# Designing a nanobody against a halobacterial output domain-containing protein

The target is a halobacterial output domain-containing protein from Halopiger.

Target sequence: MGSKLRDSSRGDADGESLLRRDCDDNEPITVAVIDAVSRVAGVAPTALPPLYETIDPDALDGVFDAGSSDGESVRVAFSYADHEVVVQGGPRVTVTVTPDGT

Starting nanobody, numbered sequentially along the chain: QVQLVESGGGLVQAGGSLRLSCAASGSTISDDVMGWYRQAPGKQRELVATISSRGYPIYADSVKGRFTISRDNAKNTVYLQMNSLKPEDTAVYYCRHAKRVGGRFVFYWGQGTQVTVSS

Backbone model:
């Protein structure tokens, strides 16, 4: 489970619903996504629709090289459970969740 | 041993199309995630598209609607159809095989193929 969970804002925009969460070294990205969305939505993870109906969990987990620090830039964005989810590669993979504004 | 051979790169004018192929050998791709990444000079390697074993694609925002990834498991090959090419698509394109080993992925890279889009 993530040991570093932060609710943070980016710039001057209203960020009260924004959640930014790091993935731990061995944590599946799909677990981090479900956890982050459940926290923003205010529901238990089991109350969310199955993630696989939105995005293939293997596709998502297979995008990011957990050991890569060689300057790889990987960003995946998708809508899940009425939230925009952004997964960003880097020294740690980060998940950012905001309510879907569309 | 796993080997990935990319082909189909070249010089094309803006608005044009190219089709990249990545033939895998030494391992079957049918249970694995396959992908295309690219790196322009002075930039980080970035995701272009991946495709899961079940055929689910993920695209980078910059290529959505213009590029299509597909796989042919019988030929052990993955493809990238690139339409409406722009000069900013100029890069070396790398095939990546994300092979499932237990509960995690091990990654293999091809040598890359150059795509150059002239204005």
């Amino acid at each position: 489970m993530g040991s570093k969970l932060r609710d943070s804002s980016r710039g001057d925009a209203d960020g009260e619903s924004l959640l930014r969460r790091d993935c731990d070294d061995n944590e599946p990205i799909t677990v981090a996504v479900i956890d982050a969305v459940s926290r923003v939505a205010g529901v238990a993870p089991t109350a969310l629709p199955p993630l696989y109906e939105t995005i293939d969990p293997d596709a998502l987990d297979g995008v990011f090289d957990a050991g890569s620090s060689d300057g790889e830039s990987v960003r995946v964005a998708f809508s899940y459970a009425d939230h925009e989810v952004v997964v960003q590669g880097g020294p740690r993979v980060t998940v950012t969740v905001t309510p879907d504004g569309t | 041993q796993v080997q990935l051979v990319e082909s189909g790169g070249g010089l094309v004018q803006a608005g044009g199309s190219l089709r990249l192929s990545c033939a895998a050998s030494g391992s079957t791709i049918s249970d694995d995630v396959m992908g295309w990444y690219r790196q322009a000079p002075g930039k980080q390697r970035e995701l272009v598209a991946t495709i899961s074993s079940r055929g689910y694609p993920i695209y980078a925002d910059s290529v959505k609607g213009r590029f299509t990834i597909s796989r042919d498991n019988a030929k052990n090959t993955v493809y990238l159809q690139m339409n409406s090419l722009k000069p900013e698509d100029t890069a070396v394109y790398y095939c990546r095989h994300a092979k499932r080993v237990g509960g995690r992925f091990v990654f293999y890279w091809g040598q890359g193929t150059q795509v150059t889009v002239s204005s």

All structures and binding effects here are computed, and only experiments could confirm them.

## Round 1: T50Y

T50Y makes predicted binding much weaker. In the binder's CDR2, Thr50 rests against Val63 on a target helix. With tyrosine, no reliable bound arrangement emerges, perhaps because the ring cannot fit the space threonine occupies. The starting design remains the template, the best design so far and the basis for the next mutation.

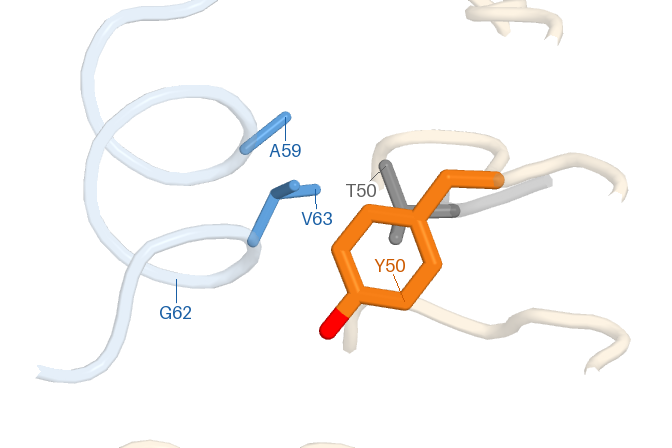
T50Y near target Ala59, Gly62 and Val63, with the old side chain gray, the new one orange and target residues blue. Dashes in these pictures mark polar contacts in a single prediction; the text goes by what most predictions agree on, which may be fewer bonds.

## Round 2: A98G

The A98G variant is predicted to bind more strongly than the template. Ala98, in CDR3, only grazes target Gly62, and glycine makes no lasting contact. The binder shifts: its Tyr56 reaches target Ala59, and its Phe105 packs against target Asp65 and gains a backbone hydrogen bond there. Binder framework residues Tyr37, Arg45 and Asp61 lose polar links to target Val63, Ser73 and Arg75, respectively. This trade does not clearly explain the gain. A98G enters the template.

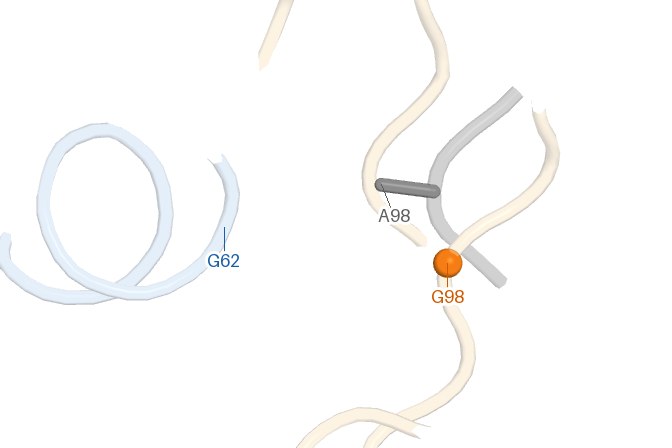
A98G beside target Gly62.

## Round 3: Y56F

What Y56F produces is essentially unaltered predicted binding. Either ring at this CDR2 position lies against target Ile55, Asp56 and Ala59, suggesting that the hydroxyl contributes little. The template keeps tyrosine.

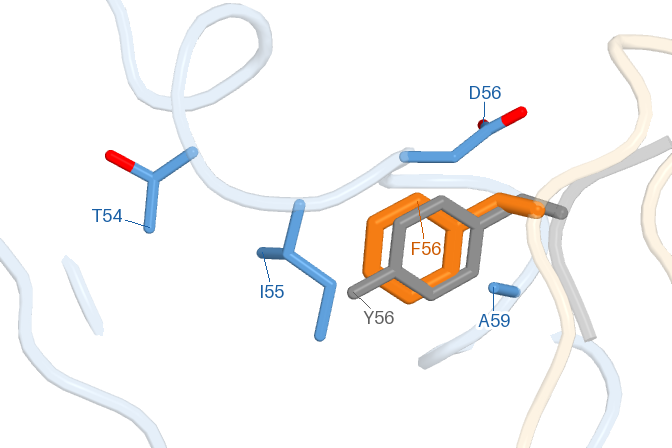
Y56F with target Thr54, Ile55, Asp56 and Ala59.

## Round 4: S53D+R96W

S53D+R96W makes computed binding far weaker. Binder Ser53, in CDR2, brushes target Asp58, while Arg96, in CDR3, hydrogen-bonds to the backbone of target Gly62. The variant has no convincing placement. Aspartate may repel Asp58, and tryptophan replaces a flexible hydrogen-bond donor with a rigid bulk, but their effects cannot be separated. Neither is kept.

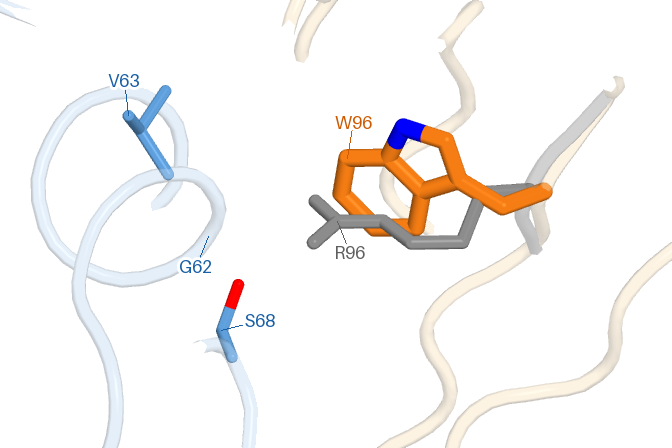
R96W near target Gly62, Val63 and Ser68, with the variant superimposed on the earlier pose.

## Round 5: R100S+F105I

The R100S+F105I variant is expected to bind much less strongly than the template. In CDR3, Arg100 forms salt bridges with target Asp58 and Asp61, and Phe105 covers both of these, plus target Gly62 and Asp65. The mutations remove a complementary charge and a flat ring together, and either loss could explain why the docking becomes uncertain. The template is unchanged.

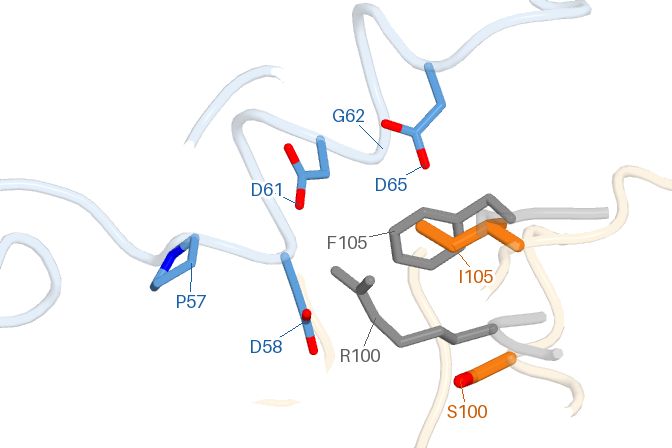
R100S+F105I near target Pro57, Asp58, Asp61, Gly62 and Asp65, with the variant overlaid on the earlier pose.

## Round 6: S52Y

What S52Y produces is far weaker predicted binding. Ser52, in CDR2, hydrogen-bonds to target Asp56 and sits against Asp56 and Ala59. Tyrosine yields no trustworthy complex. It retains a hydroxyl, but on a side chain probably too long for such close quarters. Serine stays.

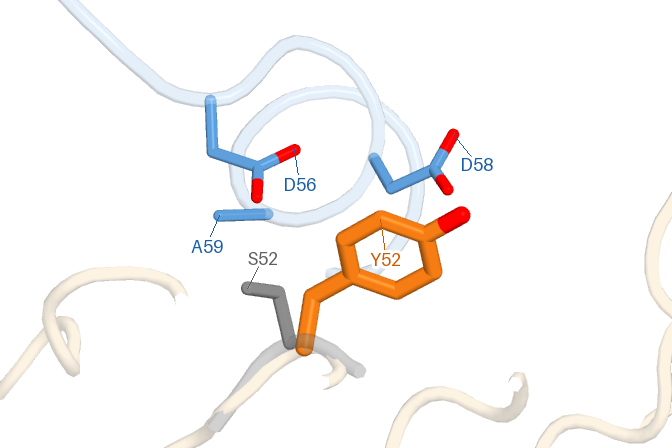
S52Y near target Asp56, Asp58 and Ala59, with the variant placed on the earlier pose.

## Round 7: S53Y+R96T

S53Y+R96T makes predicted binding weaker. Neither new residue holds a contact, so binder Ser53's light touch on target Asp58 and Arg96's hydrogen bond to target Gly62 both disappear. The binder shifts, its Val33 and Ile58 gaining contacts while its Leu47, Ser52 and Tyr56 each lose one. The missing hydrogen bond is a plausible cause, though tyrosine may contribute. Both mutations are dropped.

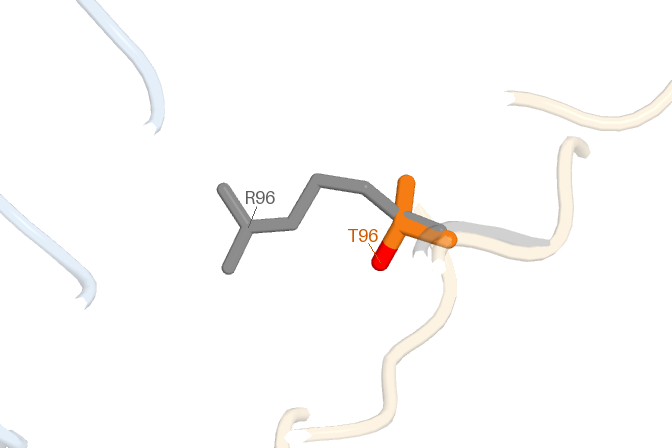
R96T, with the old binder superimposed on the new pose and no target residue close enough to draw.

## Round 8: S52T

The S52T variant is predicted to bind more strongly than the template. Threonine preserves serine's hydrogen bond to target Asp56 and its packing on Asp56 and Ala59, and also reaches target Asp58. One extra methyl group seems to fill space while keeping the hydroxyl in position.

The pose adjusts too. Binder Val33 meets target Gly62, and framework Gln44 and Arg45 engage the target strand at Ser73, Arg45 through a backbone hydrogen bond. Binder Ile58 loses target Val63, Arg100 loses its bridge to target Asp61, and Phe105 loses its hydrogen bond to target Asp65. The template now carries S52T+A98G.

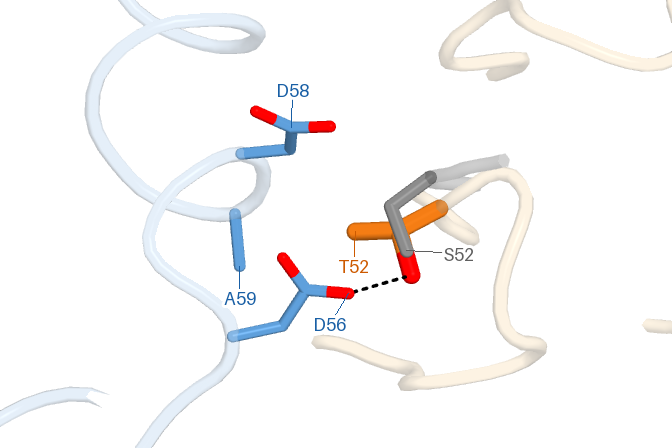
S52T with target Asp56, Asp58 and Ala59.

## Round 9: T28S+F107P

What T28S+F107P produces is much weaker computed binding. Binder Thr28, in CDR1, has no persistent target contact, whereas Phe107, in CDR3, lies against target Gly62, Phe64 and Asp65. No dependable pose is found. Proline removes an aromatic surface and constrains the backbone, making it the likelier cause, although it is not tested alone. The pair is discarded.

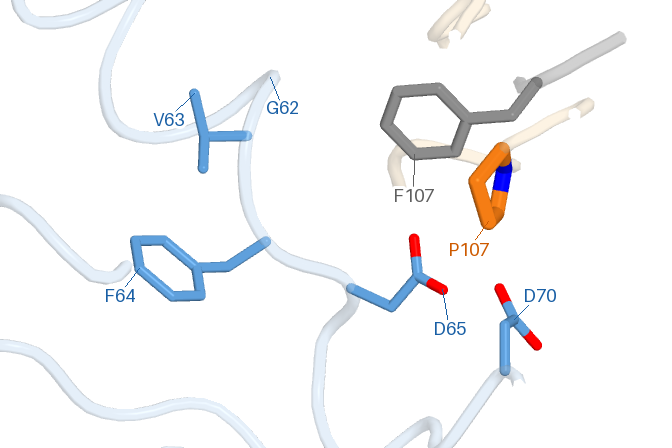
F107P near target Gly62, Val63, Phe64, Asp65 and Asp70.

## Round 10: P57T+G98A

P57T+G98A makes predicted binding stronger. Binder position 57, in CDR2, makes no regular contact as either proline or threonine. The restored Ala98 now packs against target Gly62, whose lack of a side chain allows a close approach. That contact may help, or replacing proline may relax CDR2. Since glycine was favored in round 2, alanine cannot simply take the credit. Both mutations are kept, leaving the template with S52T+P57T.

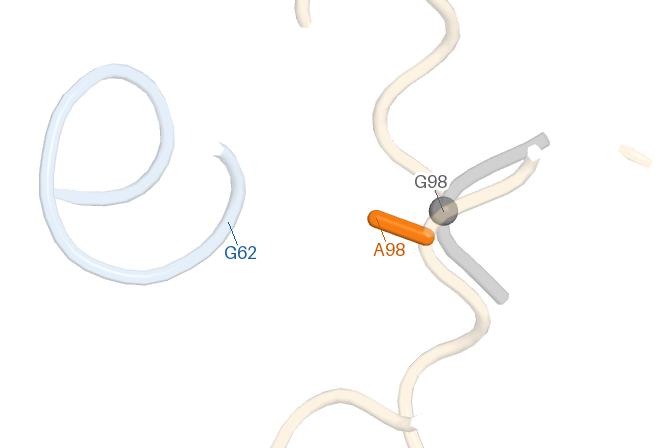
G98A beside target Gly62.

## Round 11: R96I+F105S

The R96I+F105S variant is modelled as binding far less strongly than the template. Binder Arg96 now hydrogen-bonds to the backbone of target Gly62 and Val63, while Phe105 covers target Asp58, Asp61 and Gly62. Isoleucine cannot supply those side-chain bonds, and serine offers little surface. Either could account for the lack of a credible complex, and neither is retained.

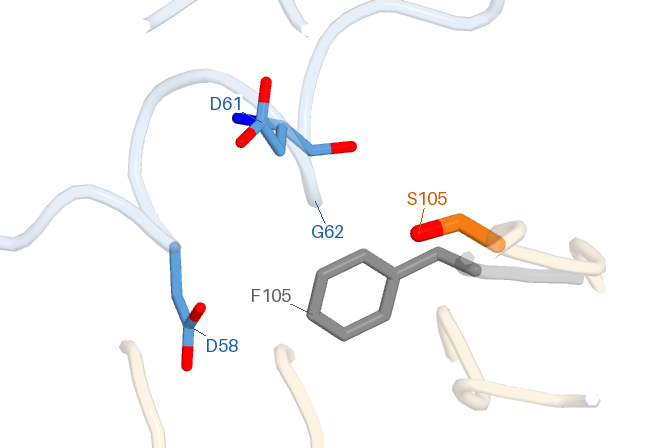
F105S near target Asp58, Asp61 and Gly62, with the variant superimposed on the earlier pose.

## Round 12: S53E+F105K

What S53E+F105K produces is much weaker expected binding. Glutamate puts a negative charge where binder Ser53 skims target Asp58. Lysine might seem suited to the aspartates beneath Phe105, but it gives up the ring's flat face. The pose becomes unreliable, so any charge attraction appears insufficient to offset the combined changes. The template stands.

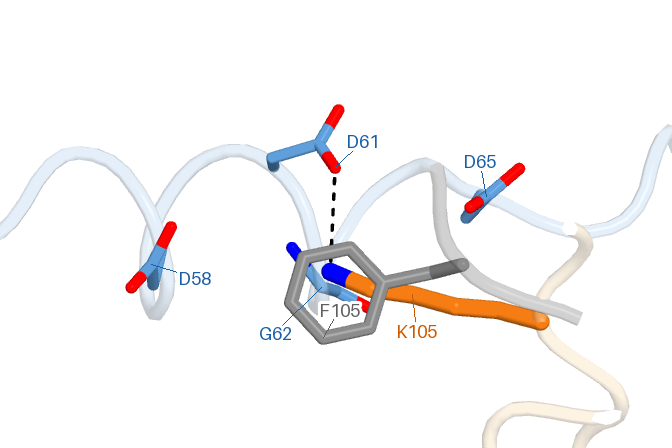
F105K near target Asp58, Asp61, Gly62 and Asp65.

## Round 13: V33Q+I58L

V33Q+I58L makes predicted binding far weaker. Binder Val33, in CDR1, presses against target Asp58 and Gly62, and binder Ile58, in CDR2, spans target Ala59 and Val76. Glutamine is longer and polar, while leucine moves the branch point. Either might disturb the fit, and no clear binding mode remains. Both are set aside.

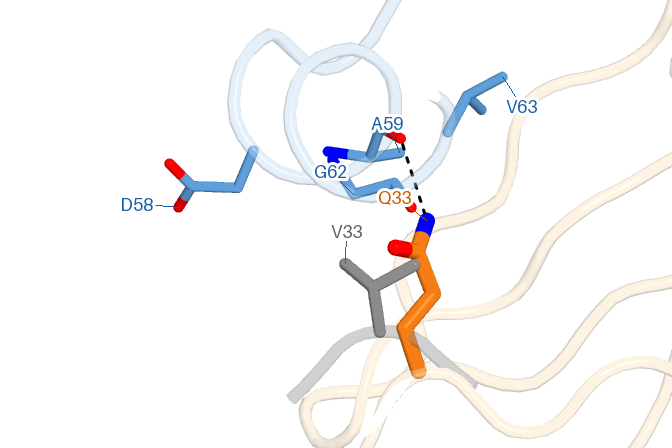
V33Q near target Asp58, Ala59, Gly62 and Val63.

## Round 14: V33S

The V33S variant is predicted to bind much less strongly than the template. This single change removes valine's branched surface from target Asp58 and Gly62 and leaves the pose uncertain. Together with round 13, it suggests that binder position 33 needs compact nonpolar packing, despite the nearby charge. Valine stays.

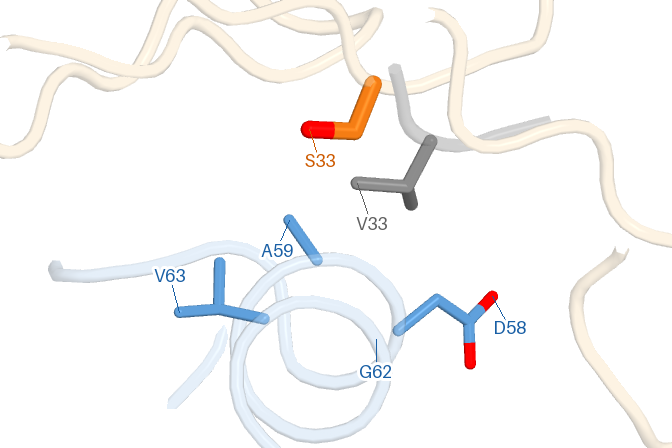
V33S near target Asp58, Ala59, Gly62 and Val63.

## Round 15: A98V

What A98V produces is far weaker modelled binding. Binder Ala98 already touches target Gly62, and valine gives no convincing complex. Glycine and alanine have both been accommodated, so two more methyl groups probably exceed the available room. The template keeps alanine.

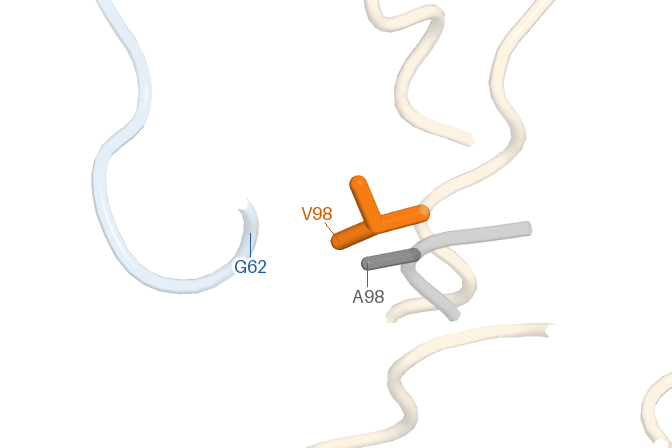
A98V beside target Gly62.

## Round 16: F105L

F105L makes predicted binding much weaker. Leucine replaces the binder's ring over target Asp58, Asp61 and Gly62, and no reliable pose survives. Because this mutation stands alone, it suggests that hydrophobicity is not enough: the ring's breadth and flatness seem to matter. That also fits the earlier variants with isoleucine, serine or lysine here. Phenylalanine is retained.

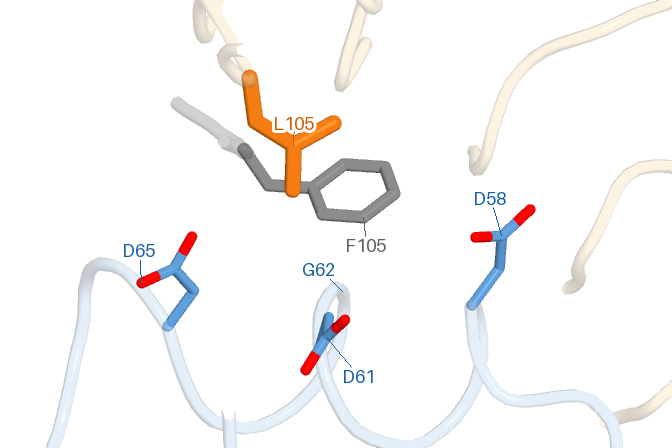
F105L near target Asp58, Asp61, Gly62 and Asp65.

## What the target wants from a binder

The best design comes from round 10 and differs from the start by S52T+P57T. It is predicted to bind far better, with moderate confidence in the modelled interface.

Final sequence: QVQLVESGGGLVQAGGSLRLSCAASGSTISDDVMGWYRQAPGKQRELVATITSRGYTIYADSVKGRFTISRDNAKNTVYLQMNSLKPEDTAVYYCRHAKRVGGRFVFYWGQGTQVTVSS

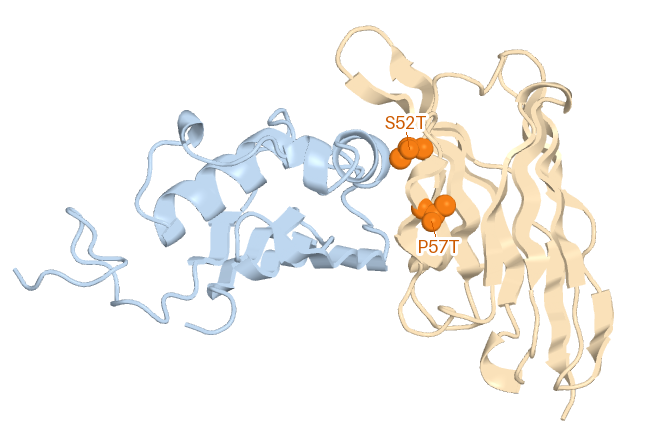
The final complex, with the target pale blue, the binder pale orange and side chains that differ from the start as orange spheres.

The predictions favor a close fit around the target's acidic stretch from Asp56 to Asp65. On the binder, this means compact side chains at Val33 and Thr50, a small hydroxyl-bearing residue at 52, preferably threonine, and nothing larger than alanine at 98. They favor a flat aromatic ring at 105 and accept either tyrosine or phenylalanine at 56. Phe107 also appears worth keeping, though it was changed only in a pair.

In the final model, binder Arg54 and Arg100 supply positive charge to the target's aspartates, Arg96 hydrogen-bonds to the helix backbone, and Ile58 packs on target Ala59 and Val76. Framework Gln44, Arg45 and Leu47 hold the target's loop and strand from Asp70 to Val74. None of these residues was tested alone.

The predictions argue against bulky residues at binder positions 50, 52 and 98, polar replacements for Val33, and loss of the Phe105 ring. More tentatively, they disfavor replacing Arg96 or Arg100, proline at 107, and acidic residues at 53, next to the target's Asp58.